# Tuning a minibinder against an Alexandrium cytochrome b5 domain protein

The target, a cytochrome b5 heme-binding domain-containing protein from Alexandrium monilatum: MSWAPTGESLAARAMRAQASGRFTCETLGEFNGDFCPPYVGVCGLVYDVGDSANFDKEDDSVGHGYGALWAGKDATFALAKLSLRPEDANRVDWALEDLSGDELAVLGAWAAHFSARYKEVGLLVEYAGWDWEPAREAAKGRAPPLERLVQLQEEQGHAVVPAPAAVAE

The starting binder, 65 residues long: DDEREEARREIRRKFEEKLEDKGVDDPAIRDLVNFFLDFLEDFRENFSESVIQRIISFLLRIIER

Computed backbone of the complex, before any changes:
Amino acid sequence: MSWAPTGESLAARAMRAQASGRFTCETLGEFNGDFCPPYVGVCGLVYDVGDSANFDKEDDSVGHGYGALWAGKDATFALAKLSLRPEDANRVDWALEDLSGDELAVLGAWAAHFSARYKEVGLLVEYAGWDWEPAREAAKGRAPPLERLVQLQEEQGHAVVPAPAAVAE
Amino acid sequence: DDEREEARREIRRKFEEKLEDKGVDDPAIRDLVNFFLDFLEDFRENFSESVIQRIISFLLRIIER
């Protein structure tokens, strides 16, 4: 059946999505953290992020930045682009070829982070058939020592326009 | 180990100093910085320096704005 049955509410479809583990962006939207578990879509999977203060819209002690942006939404494109624009959430009209190598690597790192930290509760249907292996491969690398990361922060924080890519233009 | 834990605390401390220096009071911006710091602190040995550097640069641009 290509359409929702006559008389079936979005809420009923969302409960069925939760039970089956098959979400659309529309049914995912019902899990936005407003007295319900906050779910987030990343790389075709849906994660329950309810135990994270970062996504708790009701916890004033943490602020509300991430809950307002991505709870109940697919964040895949936004995370790849490191974008806080609301219109980059639930954006599924793109292709992996639209990402630079660095953006693809960033996305793969986020996918690994979510997979390690949050419970997978389903699939996002809009990404059916997508092959995320290029992102996973792009993210692989040898991490520098954390002291090196501190040095990089210090160097970039002191410069007006420090990025090597920006300078190399 | 203890050396890695100390380095992680140092990264968070330096970003907190930057937030204070720039007078950033917006709770949404502070949540954003904490979210990406949690990502960096969960640090996976498999992530390349270029990925980590892009995240650091992104955080600094957020704070500088």

The site is mostly helical. On the target, Tyr66, Trp70, Trp110 and Phe114 form an aromatic patch, with His113 and Arg117 alongside; Asp102, a loop around Gly141 and the helix bearing Leu149 and Gln153 extend the surface. Every structure and outcome here is a prediction, with no experimental affinity data behind it.

Each round mutates the incumbent, the best design so far, and is judged against it.

## Round 1: I55R

Does I55R make this a better binder? No, the prediction is a worse one. The binder's Ile55, in helix 3, rests against target Leu82. With arginine, no reliable pose emerges, plausibly because a charged group suits this greasy spot poorly. Ile55 stays.

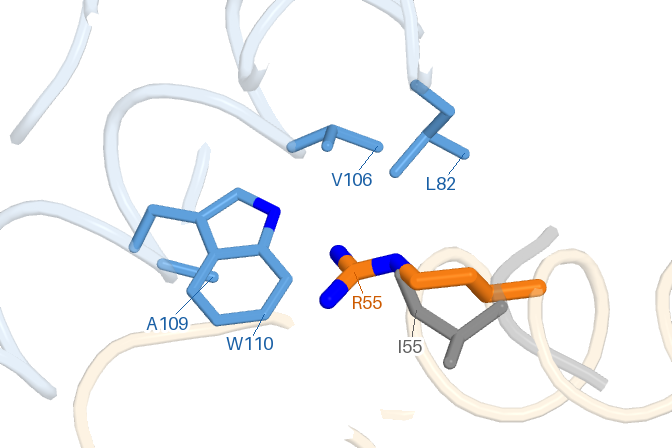
I55R overlaid on the earlier pose near target Leu82 and Trp110, with the old side chain gray, the new one orange and target residues blue. Here and below, any dashes link polar atoms that lie close in one sampled model; the discussion ignores those that don't recur across predictions.

## Round 2: D42K

In which direction does D42K push predicted binding? Downward. The binder's Asp42, in helix 2, touches target His113 and forms a salt bridge with Arg117. Lysine leaves the pose uncertain, probably because it brings one positive charge toward another. The incumbent stands.

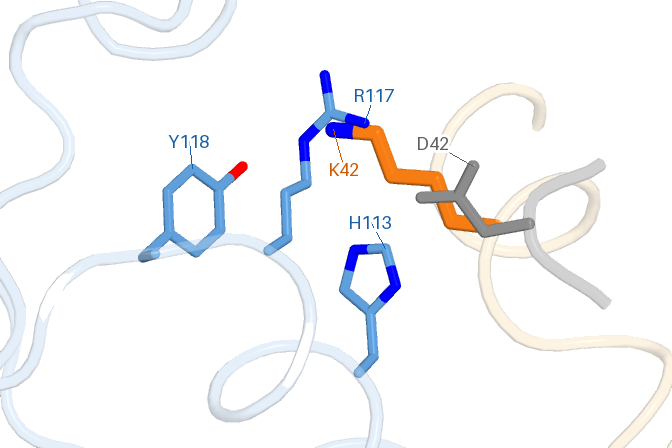
D42K overlaid on the earlier pose, with target His113, Arg117 and Tyr118.

## Round 3: F39H/E49L

How would you rate F39H/E49L for binding? Harmful, the prediction says. The binder's Phe39, in helix 2, lies against target Ala109, Trp110 and His113, while its Glu49, in helix 3, pairs with Arg148. The variant finds no dependable pose. Weaker hydrophobic packing or the missing charge could be responsible, and neither mutation is kept.

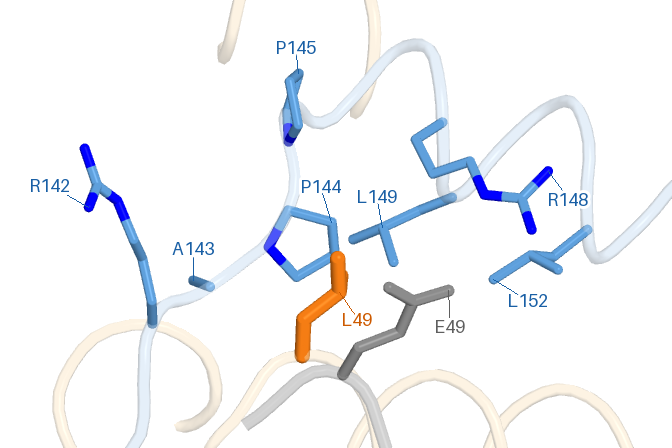
E49L overlaid on the earlier pose near target Pro144, Arg148 and Leu152.

## Round 4: S50R

Quick check on S50R: gain, loss or wash? A predicted gain. The binder's Ser50, in helix 3, only grazes target Asp102, whereas arginine reaches it and forms a salt bridge, the likely source of the benefit. Elsewhere, binder Asp31 gains a hydrogen bond to Tyr66's backbone and binder Glu45 loses its backbone bond to Ala143. This becomes the incumbent.

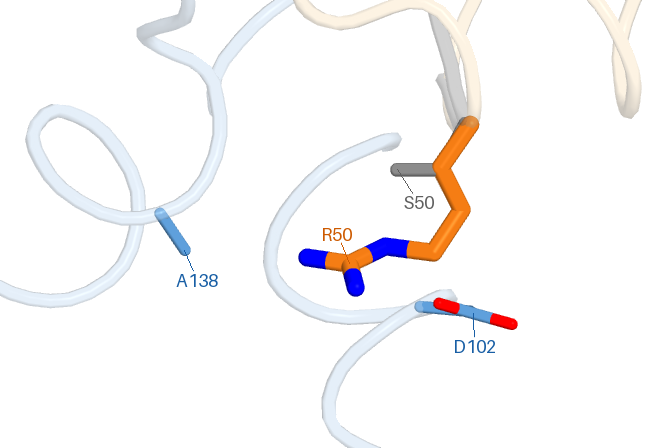
S50R with target Asp102 and Ala138.

## Round 5: F36H

Does F36H improve the binder? No, it is predicted to be far worse. The binder's Phe36, in helix 2, sits against target Trp110, and with histidine the complex has no trustworthy pose. A smaller, more polar ring seems a poor substitute here, so Phe36 stays.

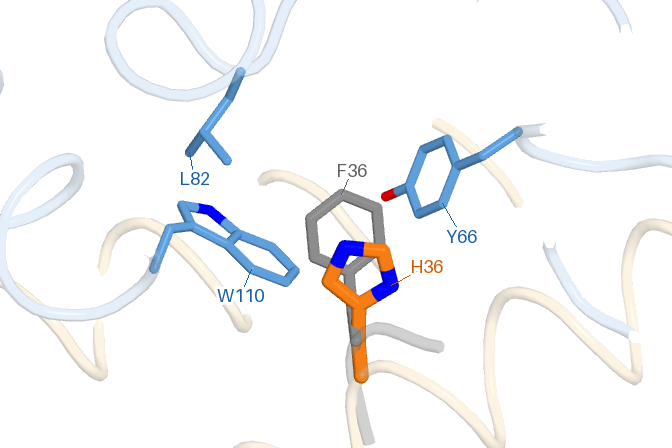
F36H with target Tyr66, Leu82 and Trp110.

## Round 6: D31L

Which way does D31L move computed binding? Down. The binder's Asp31, in helix 2, contacts target Gly65 and Tyr66 and hydrogen-bonds to the latter's backbone. Leucine's side chain cannot make that bond and merely brushes Ala53 and Asn54. New contacts elsewhere apparently do not compensate, and the mutation is dropped.

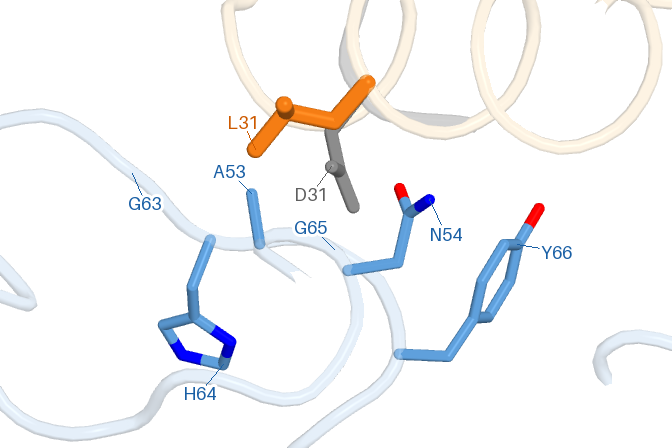
D31L with target Ala53, Asn54, Gly65 and Tyr66.

## Round 7: F43N/F47L

How does F43N/F47L rate? Very harmful to predicted binding. The binder's Phe43, in helix 2, covers target Ala112, His113 and Ala116, and its Phe47, in the following loop, touches Ala109. With both rings replaced, no convincing pose remains. This round alone cannot apportion the blame, and the incumbent holds.

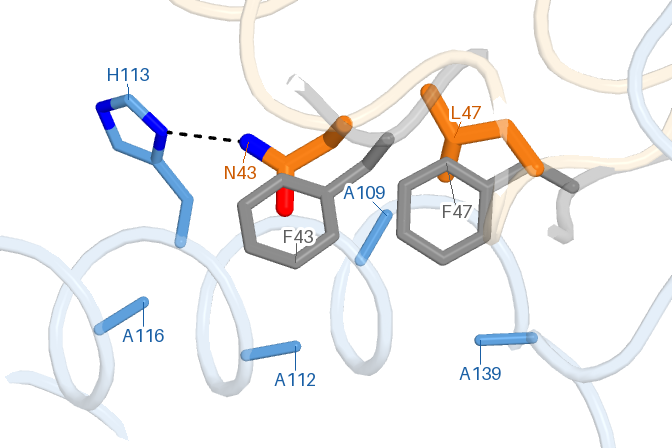
F43N/F47L with target Ala109, Ala112, His113 and Ala116.

## Round 8: D31E

Is D31E a gain, a loss or a wash? A modelled loss. Glutamate keeps the charge of the binder's Asp31 but loses the hydrogen bond to target Tyr66, only skimming Asn54, Gly65 and Tyr66. Taken with round 6, this suggests that aspartate's short polar shape matters and charge alone is insufficient. Asp31 stays.

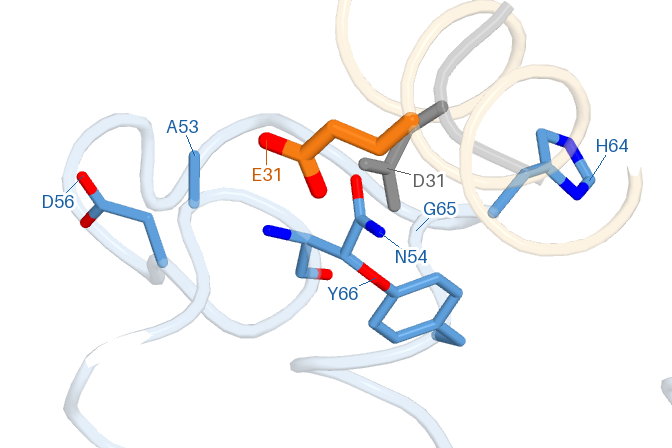
D31E with target Asn54, Gly65 and Tyr66.

## Round 9: F43Q/E49D

Does F43Q/E49D make a better binder? No, a much worse one is predicted. The mutations remove binder Phe43's ring from beside target His113 and shorten binder Glu49, which lies against Pro144. The pose becomes unreliable, leaving the cause open, and both are set aside.

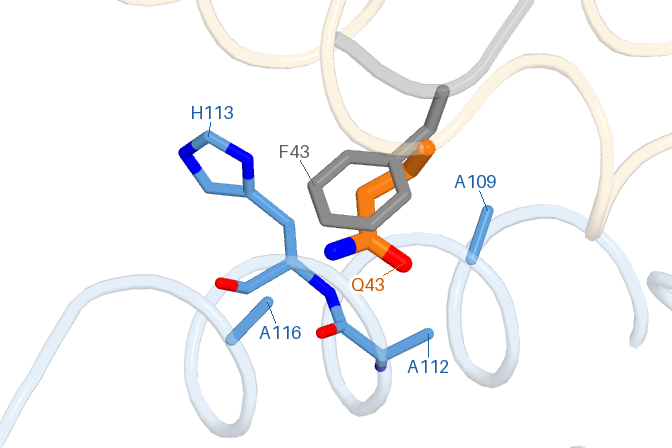
F43Q overlaid on the earlier pose, with target Ala109, Ala112, His113 and Ala116.

## Round 10: F43Q/F47L

Where does F43Q/F47L push predicted binding? Upward. The binder's Gln43 settles against target Ala109 and His113, and its Leu47 keeps the Ala109 contact. Binder Asp42 gains a hydrogen bond to His113, although Asp31 loses its bond to Tyr66.

This variant differs from round 7's only in having glutamine rather than asparagine at 43, so the extra reach seems important. Yet glutamine also appears in round 9, so its value may depend on the residues around it. The pair enters the incumbent.

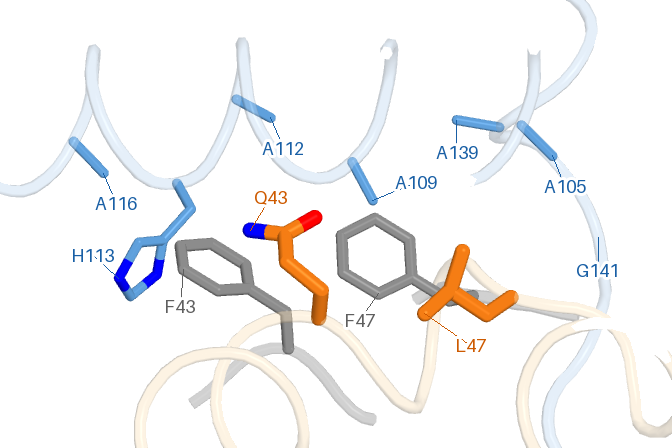
F43Q/F47L with target Ala109, Ala112 and His113.

## Round 11: Q43N/L47F

How would you rate Q43N/L47F? Strongly harmful to computed binding. The binder's Asn43 hydrogen-bonds to target His113 but no longer reaches Ala109, and binder Asp42 loses its own bond to His113. The restored Phe47 still touches Ala109. The result fits asparagine being too short, though two positions change at once. The incumbent remains.

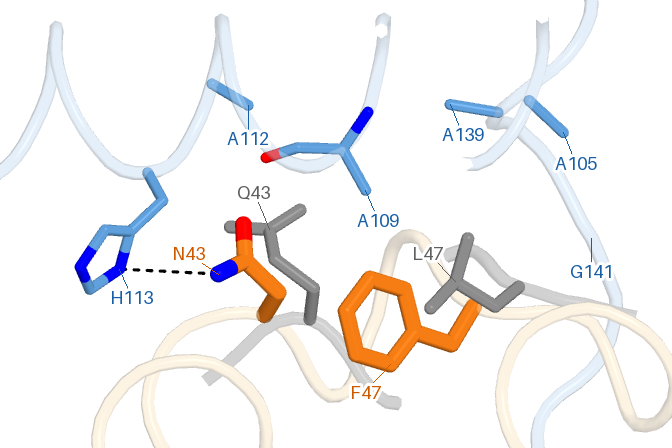
Q43N/L47F with target Ala109, Ala112 and His113.

## Round 12: F36L/Q43L

Gain, loss or wash for F36L/Q43L? A large predicted loss. The binder's Phe36 nestles against target Leu84 and Trp110, and its Gln43 against Ala109 and His113. With leucine at both, no credible pose is found. Losing the phenyl ring would echo round 5, but position 43 may contribute too. Neither is kept.

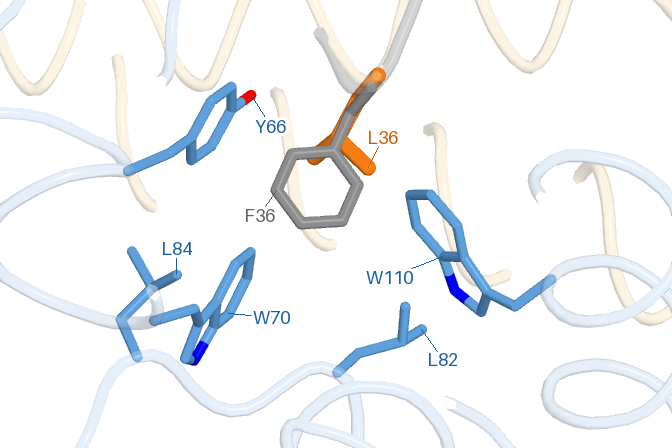
F36L overlaid on the earlier pose near target Trp70, Leu84 and Trp110.

## Round 13: N46Y

Does N46Y give a better binder? No, a worse one by prediction. The binder's Asn46, at the end of helix 2, makes a backbone-to-backbone hydrogen bond with target Gly141. Tyrosine preserves it, so the contacts do not explain the decline. Asn46 stays.

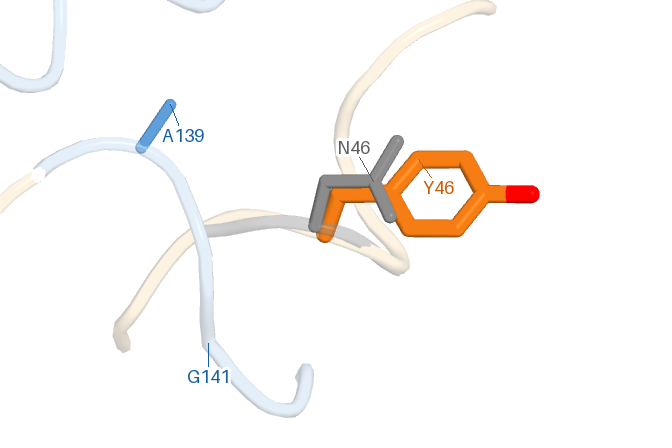
N46Y with target Ala139 and Gly141.

## Round 14: L60H

In which direction does L60H shift modelled binding? Upward. The binder's Leu60, in helix 3, leans on target Gln156 and Gly157. Histidine keeps those contacts and adds hydrogen bonds to the backbone of Gln153 and Gly157, which presumably outweigh lost contacts elsewhere, including some with Leu84. His60 is carried forward.

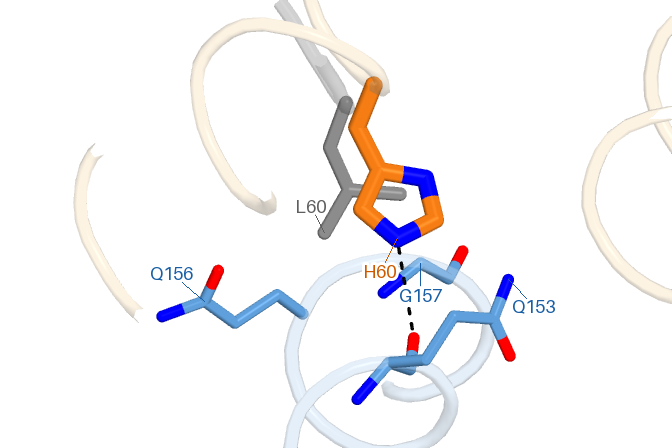
L60H with target Gln153, Gln156 and Gly157.

## Round 15: D42S/R54K

How does D42S/R54K rate for binding? Beneficial, the prediction says. The binder's Ser42 keeps aspartate's hydrogen bond to target His113, so a negative charge is not required there. In helix 3, binder Arg54 simply touches Asp102, whereas lysine also forms a salt bridge. Binder Phe36 regains Leu84 as well. Credit cannot be divided between the mutations, and both join the incumbent.

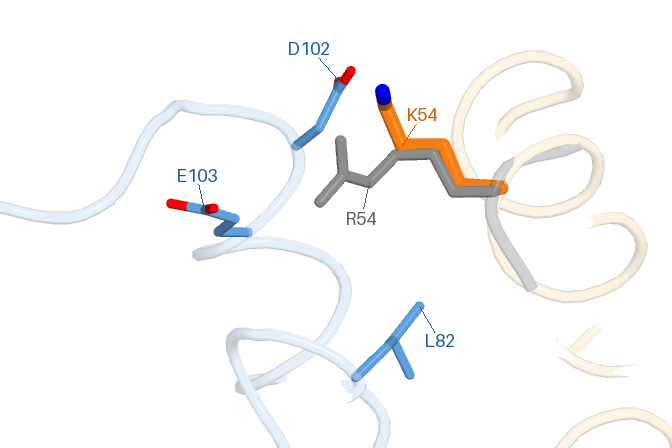
R54K with target Leu82, Asp102 and Glu103.

## Round 16: L19M/R65Q

Is L19M/R65Q a gain, a loss or a wash? A predicted wash. Position 19, in the binder's helix 1, has no lasting target contact as leucine or methionine. At the binder's tail, Arg65 and its glutamine replacement both just graze target Leu84. Such peripheral positions probably have little leverage, and the incumbent is unchanged.

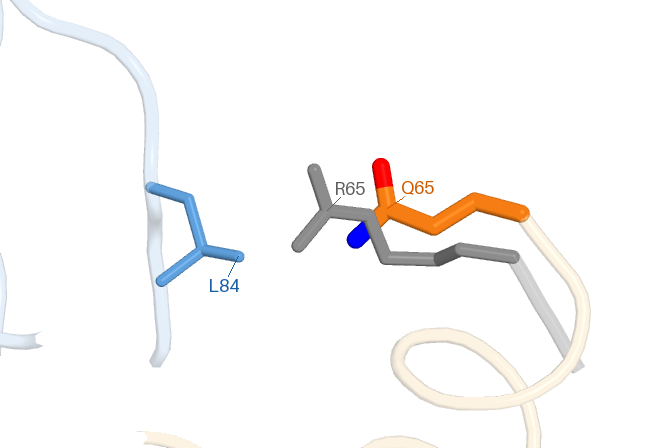
R65Q with target Leu84.

## Round 17: S57L

Does S57L make a better binder? No, it is predicted to be about the same. The binder's Ser57, in helix 3, touches target Gln156, while leucine meets Val160 instead. This looks like an even trade of contacts, and Ser57 stays.

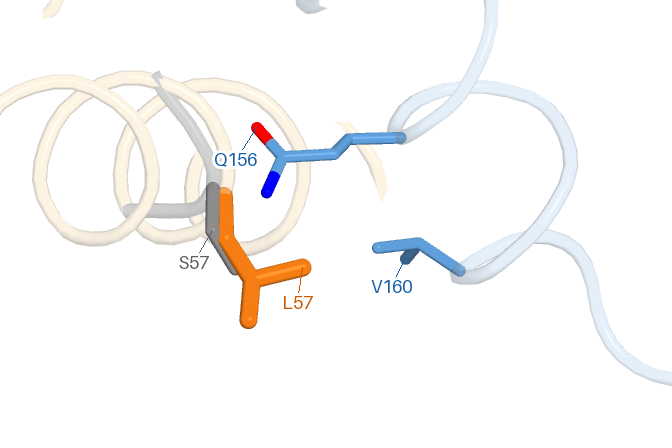
S57L with target Gln156 and Val160.

## Round 18: N46W

Which way does N46W push predicted binding? Sharply down. Tryptophan loses binder Asn46's backbone bond to target Gly141 and makes only glancing contact with that loop. The salt bridge between binder Asp38 and target Arg117 also disappears, as does binder Gln43's contact with Ala109. Together with round 13, this suggests that bulky rings fit poorly here. The mutation is dropped.

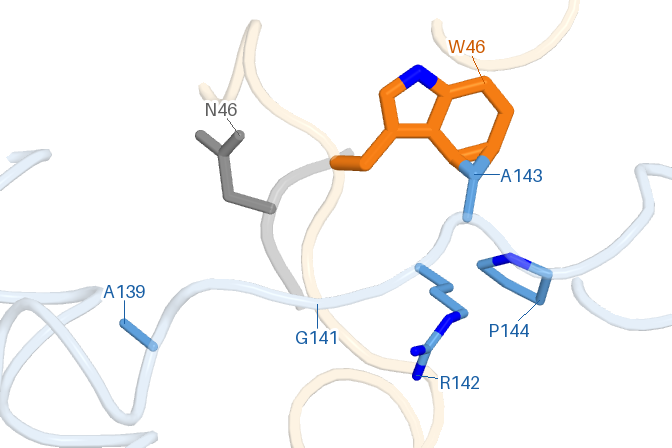
N46W with target Ala139, Gly141, Arg142, Ala143 and Pro144.

## What this target wants

The best design comes from round 15 and carries D42S/F43Q/F47L/S50R/R54K/L60H. It is predicted to bind far better than the start, with a confidently modelled interface.

Its sequence: DDEREEARREIRRKFEEKLEDKGVDDPAIRDLVNFFLDFLESQRENLSERVIQKIISFLHRIIER

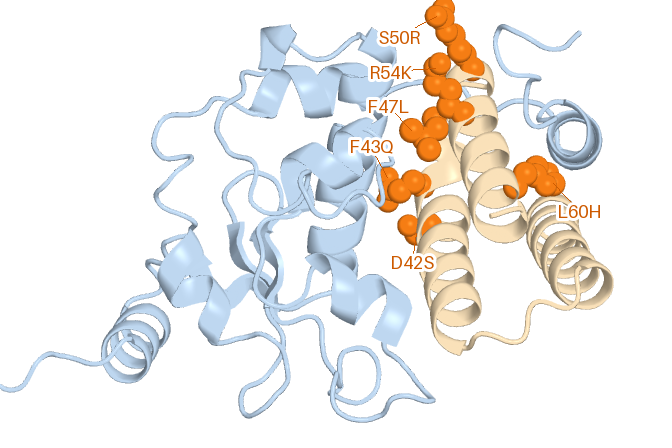
The whole final complex, with the target pale blue, the binder pale orange and side chains that differ from the start as orange spheres.

The predictions favor a hydrophobic center, with binder Phe35, Phe36 and Phe39 against the target's aromatic patch around Trp110. Of these, only Phe36 is tested alone. Binder Leu32 and Phe58 extend the packing toward target Leu84, and Ile11 and Ile52 meet Leu149.

Around that center, they favor well-matched polar groups on the binder: Arg50 and Lys54 facing target Asp102, Glu49 facing Arg148, Asp38 facing Arg117, and Lys14 facing Glu154. They also favor a short hydrogen-bonding residue at binder position 42 and Gln43 paired with Leu47, near target His113 and Ala109, plus His60 to engage the target backbone at Gln153 and Gly157.

The predictions disfavor positive charge at binder positions 42 and 55, histidine at 36, asparagine at 43, leucine or glutamate at 31, and large aromatic rings at 46. The changes tried at 19, 57 and 65 make little computed difference.